The target is Mpal_0949, a UPF0179 family protein from Methanosphaerula palustris. Its site is built mostly from strands and loops, with hydrophobic side chains lying among charged ones.

Target sequence: MAEIKSKVTLIGAMLARPGLEFIYEGELPACEQCKVRKACNNLKVGRKYRVLSIRATVHGCSVHLNGACAVEIVESPMVGLIKADLAIANSRILPDLSCTQSECKSYPLCHPDGVVSGERYMVSEVLGNAPDHCDKGRSLKLVELLPI

Starting minibinder, 88 residues: MKEEVLRLAREAKAAFDKGDKEKGEEIFKKVNALMPEFRQEVFDNPLEEGSLEKAARALAALLAVRTEYKEGLVTPEYYIAMVLLALQ

All structures here are modelled, so every effect on binding is a prediction rather than a measurement. Each trial mutates the reference, the best design so far, which is initially the starting minibinder.

## Trial 1: Positions 71 and 82

All told, the E71→L, M82→W variant is predicted to bind more weakly. In the reference, binder E71 only grazes target I4, while M82, on helix 4, rests against target G19. Tryptophan may be too bulky there, but the variant cannot be placed reliably enough to tell.

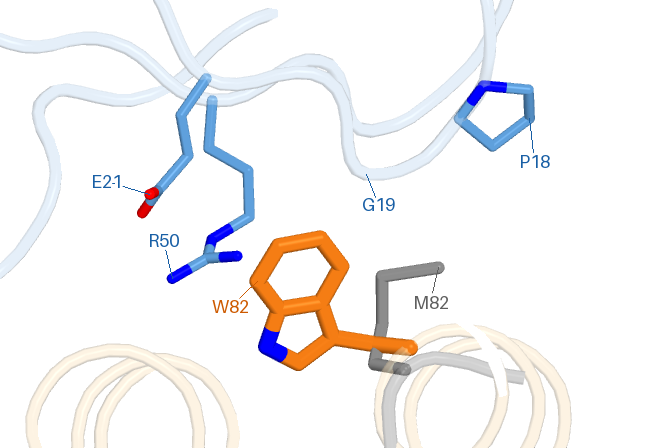
M82→W near target P18, G19, E21 and R50, with the old side chain gray, the new one orange and target residues blue. Each close-up shows one of several predicted models, with close polar atoms joined by dashes; a bond that most other predictions lack is treated as absent in the text.

## Trial 2: Positions 53 and 65

With E53→F and V65→W, the predicted grip is looser than before. These helix 3 residues originally meet target P108 and, faintly, R50. Two large aromatics may crowd the interface, although their placement is uncertain.

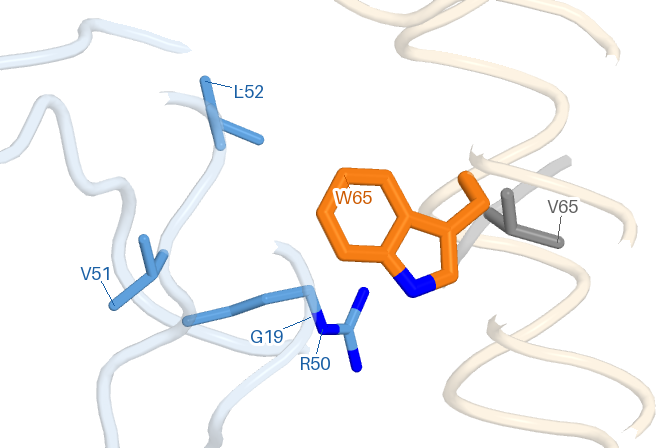
V65→W near target G19, R50, V51 and L52.

## Trial 3: Positions 52 and 67

If L52→P and T67→K are applied, binding is expected to stay about flat, and the reference stands. On helix 3, binder L52 lies against target K105 and P131, and T67 against target I4. No dependable structure explains why the pair is tolerated.

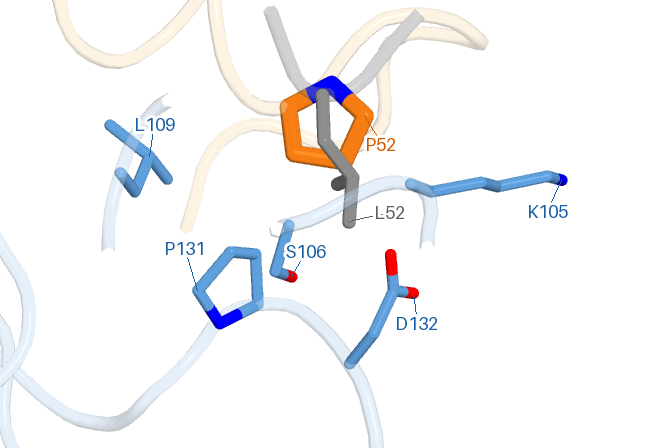
Binder L52→P near target K105, S106, L109, P131 and D132.

## Trial 4: Positions 63 and 82

If L63→I and M82→I are made, computed binding is probably poorer. Binder L63 contacts target L127 and E144, and M82 covers target G19. Isoleucine branches close to the backbone and may fit these surfaces less easily, though the new contacts are unresolved.

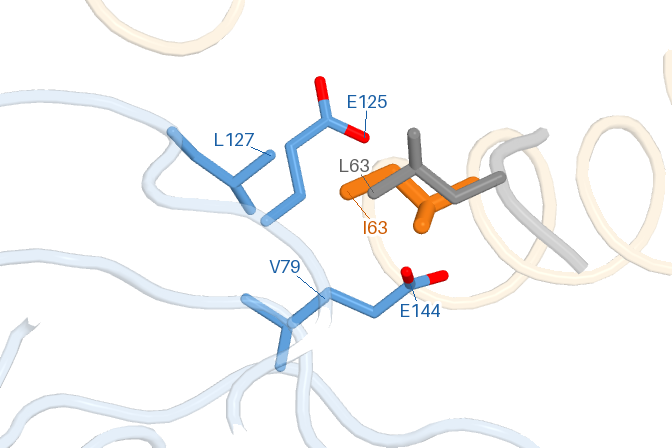
L63→I near target V79, E125, L127 and E144.

## Trial 5: Positions 56 and 64

The predicted consequence of A56→F and A64→M is roughly preserved binding, so neither is kept. On helix 3, F56 adds target P131 and L142 to alanine's contact with L109, and M64 reaches beyond target R50 and P77 to E21 and S76. Binder L52 and E53 lose their contacts, however, perhaps cancelling the gain.

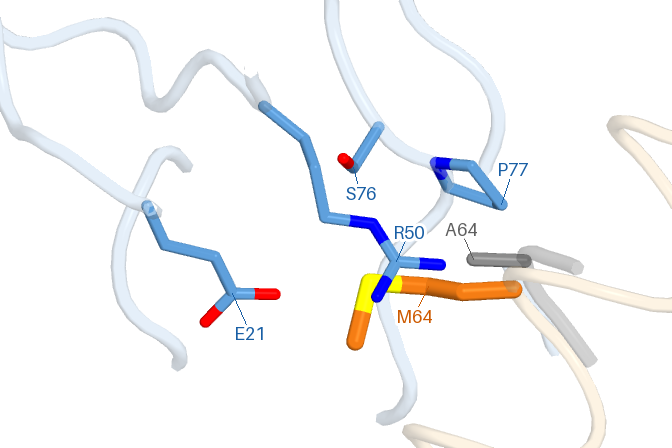
A64→M near target E21, R50, S76 and P77.

## Trial 6: Positions 63 and 67

Overall, the L63→Y, T67→L variant probably binds more weakly in the model. Tyrosine brings a rigid ring where leucine meets target L127 and E144, and L67 removes a hydroxyl near target I4. With the new geometry uncertain, neither can be singled out.

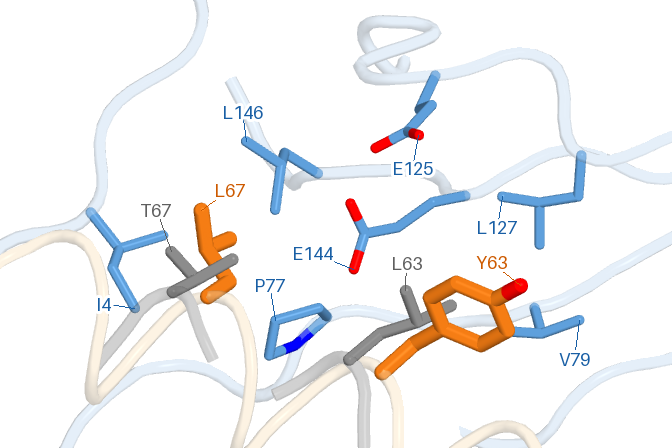
L63→Y and T67→L near target I4, P77, V79, E125, L127, E144 and L146.

## Trial 7: Positions 43 and 68

The F43→Y, E68→W variant's modelled grip is looser than the reference's. Binder F43, on helix 2, touches target L127, G128 and L142, while E68 forms a salt bridge with target R50 and leans on target L52 and V74. No reliable pose emerges, but tryptophan cannot supply that charge pairing.

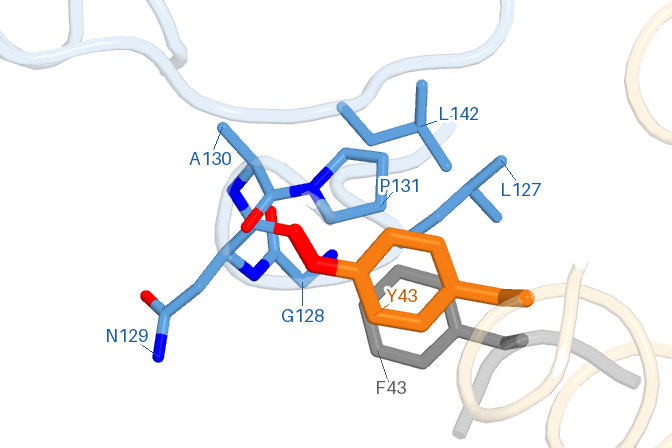
F43→Y near target L127, G128, N129, A130, P131 and L142.

## Trial 8: Positions 24 and 68

If G24→A and E68→G are applied, predicted binding goes down. Binder G24, on helix 2, has no lasting target contact. Glycine at 68 removes the partner of target R50 and may loosen helix 3. The pose is unclear, but losses with both large and tiny replacements suggest that glutamate matters.

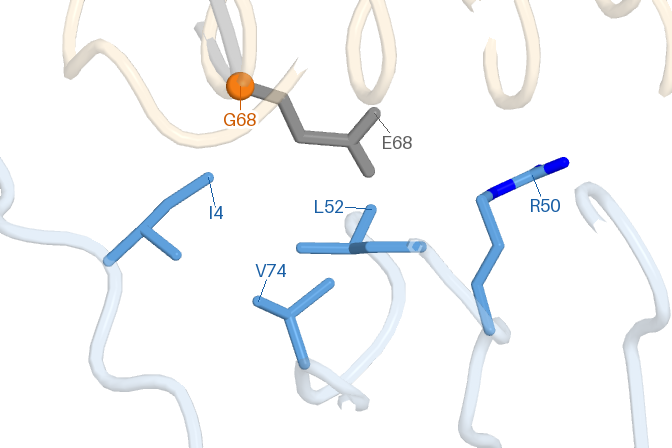
E68→G near target I4, R50, L52 and V74.

## Trial 9: Positions 66 and 73

If R66→N and L73→S are made, binding is expected to be poorer. Binder R66 pairs with target E125 and E144, and loop residue L73 nestles against target I4 and L52. Short, neutral, polar replacements plausibly sacrifice both charge pairing and hydrophobic cover, though their arrangement is uncertain.

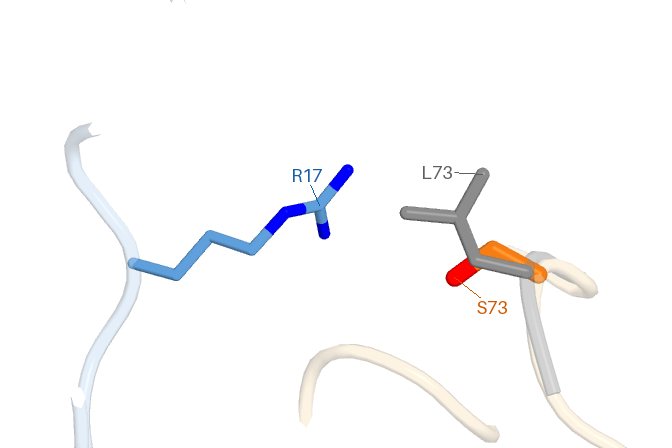
L73→S with target R17, the old binder laid onto the new pose.

## Trial 10: Positions 52 and 63

The computed consequence of L52→P and L63→M is strengthened binding, and this variant becomes the reference. Binder P52 keeps target K105 but releases P131, which binder P46 picks up. M63 retains target L127 and exchanges E144 for V79. Flexible methionine may suit this hydrophobic patch, and proline is often tolerated early in a helix, but their contributions are not separated.

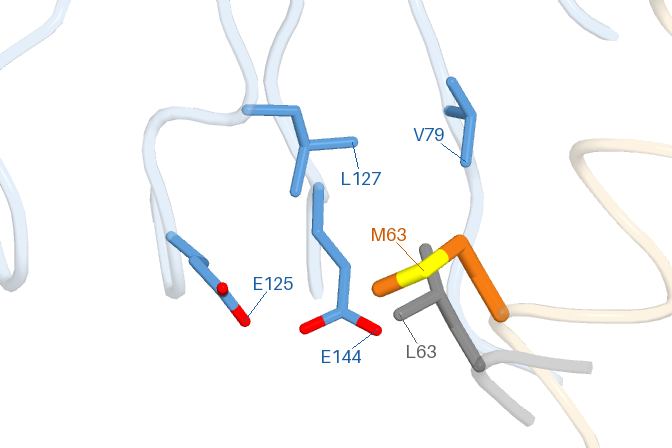
L63→M near target V79, E125, L127 and E144.

## Trial 11: Positions 43 and 85

All told, the F43→V, L85→Q variant is predicted to bind far more strongly, and both mutations carry forward. V43 touches target L127 and L142, where the reference's phenylalanine reaches only L127. On helix 4, Q85 hydrogen-bonds to the backbone of target G19, whereas leucine has no steady partner. Binder R66 also regains a salt bridge to target E144. A closer fit, the new hydrogen bond or both could be responsible.

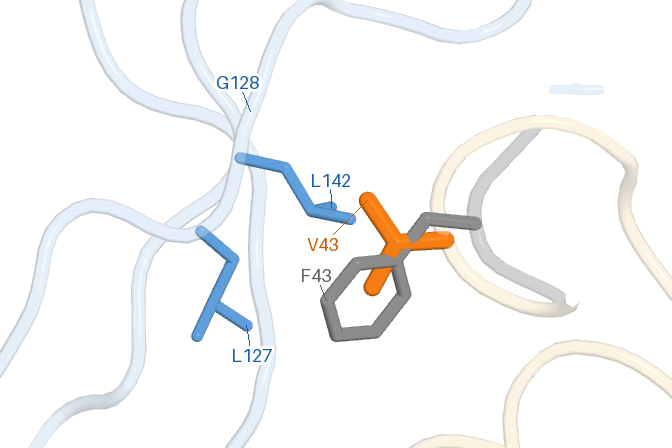
F43→V near target L127, G128 and L142.

## Trial 12: Positions 43 and 66

With V43→F and R66→Y, the predicted grip is far looser than before. F43 gives up target L142, and Y66 loses the salt bridges to target E125 and E144 without finding another partner. Leaving two acidic groups without their positive counterpart is a plausible cost.

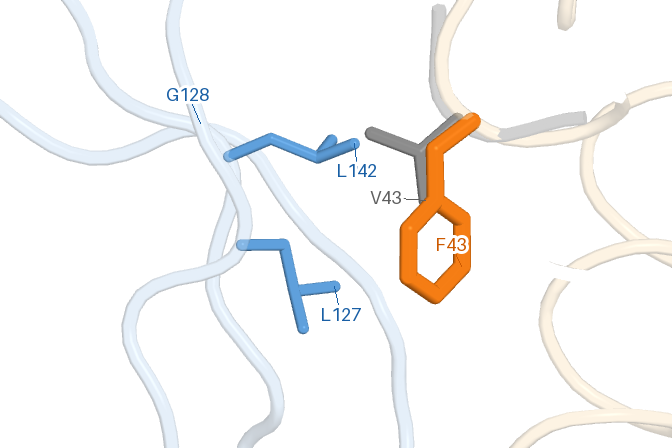
V43→F near target L127, G128 and L142.

## Trial 13: Positions 43 and 52

If V43→T and P52→V are applied, binding is expected to fall. Threonine resembles valine in shape but is more polar, and it keeps target L127 while losing L142. V52 trades target K105 and P108 for L109 and P131, and binder P46 loses target P131. Either the polarity or the rearrangement may be unfavorable.

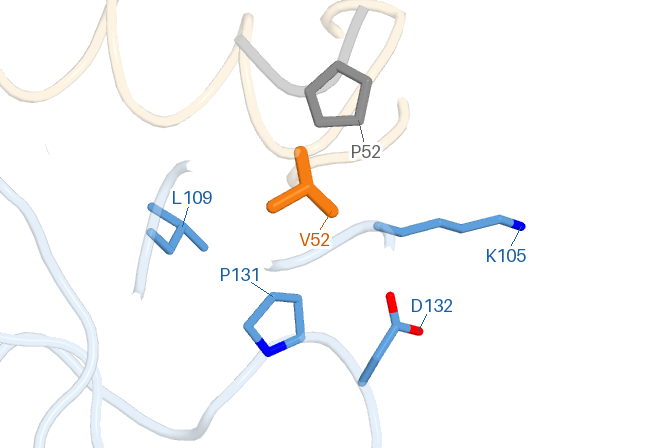
P52→V near target K105, L109, P131 and D132, the old binder laid onto the new pose.

## Trial 14: Positions 67 and 78

If T67→R and Y78→E are made, modelled binding is poorer. R67 replaces threonine's hydrogen bond to target E144 with a salt bridge and reaches target L146. On helix 4, E78 loses everything tyrosine provides: packing against target P18, G19 and L52, and hydrogen bonds to target R50 and the V51 backbone. That loss seems the likelier cause.

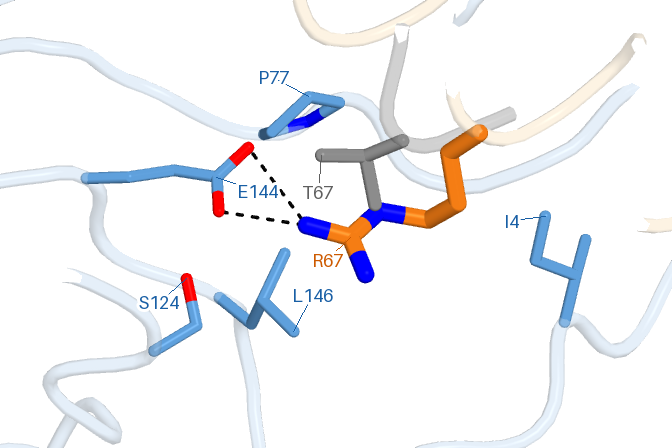
T67→R near target I4, P77, S124, E144 and L146.

## Trial 15: Positions 63 and 67

The predicted consequence of M63→L and T67→R is slightly strengthened binding, making this the new reference. L63 keeps target L127 and swaps V79 for E144, while binder A56 takes up target V79. R67 retains target I4 and gains L146, giving up P77 and the hydrogen bond to E144. It forms no salt bridge here, so any benefit may come from its long aliphatic stem.

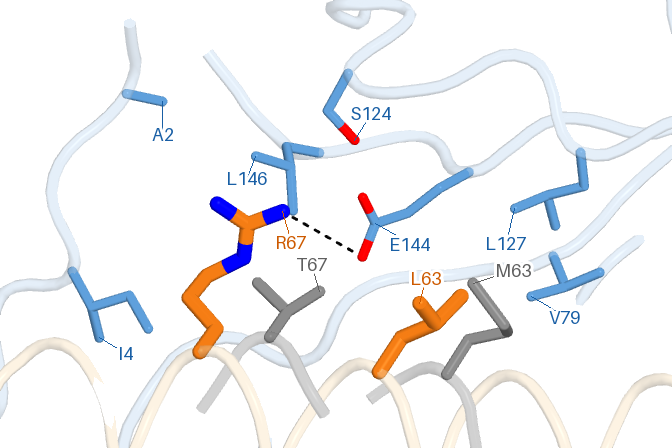
T67→R and M63→L near target A2, I4, V79, S124, L127, E144 and L146.

## Trial 16: Positions 43 and 78

Overall, the V43→F, Y78→W variant is computed to bind far more weakly. F43 keeps target L127 and L142 and adds G128, so its contacts do not explain the drop. W78 holds target P18 and L52 and extends to S53 and I54, but lacks the hydrogen bonds to target R50 and V51. Broader packing apparently cannot compensate.

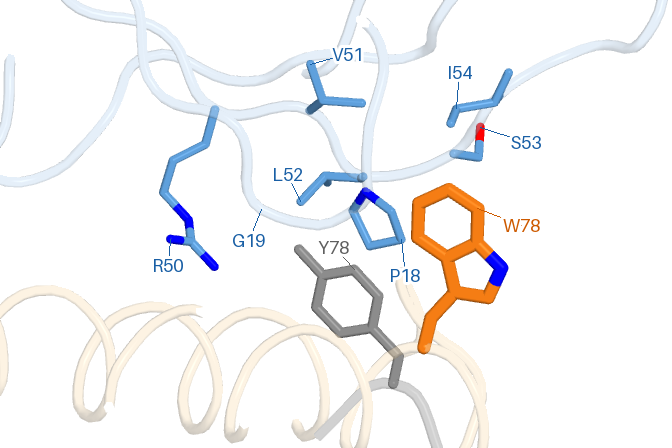
Y78→W near target P18, G19, R50, V51, L52, S53 and I54.

## What the predictions favor

The best design is the trial 15 variant, predicted to bind far better than the start. It carries F43→V, L52→P, T67→R and L85→Q, with leucine restored at 63.

Final sequence: MKEEVLRLAREAKAAFDKGDKEKGEEIFKKVNALMPEFRQEVVDNPLEEGSPEKAARALAALLAVRREYKEGLVTPEYYIAMVLQALQ

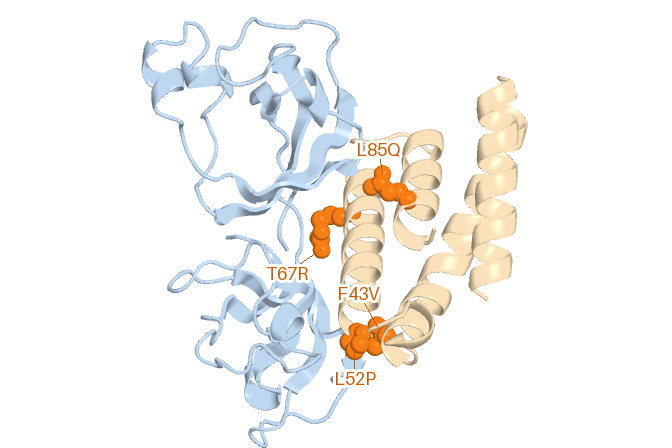
The whole final complex, with the target pale blue, the binder pale orange and side chains that differ from the start as orange spheres.

Because mutations come in pairs, preferences at single positions are inferences. The predictions favor complementary charges on helix 3: arginine at 66 for target E125, and glutamate at 68 for target R50. They also favor tyrosine at 78, which combines ring packing with hydrogen bonds to target R50 and V51.

Around these anchors, the modelled site suits compact, nonpolar valine at binder position 43, leucine or methionine at 63, leucine at 73 and methionine at 82. Proline at 52, arginine at 67 and glutamine at 85 accompany gains, although the Q85 hydrogen bond is absent from the final model. Enlarging the alanines at 56 and 64 together brings no predicted advantage. The changes to avoid are an aromatic or polar residue at 43, the loss of either charged anchor, and trading the hydrogen bonds of Y78 for bulk.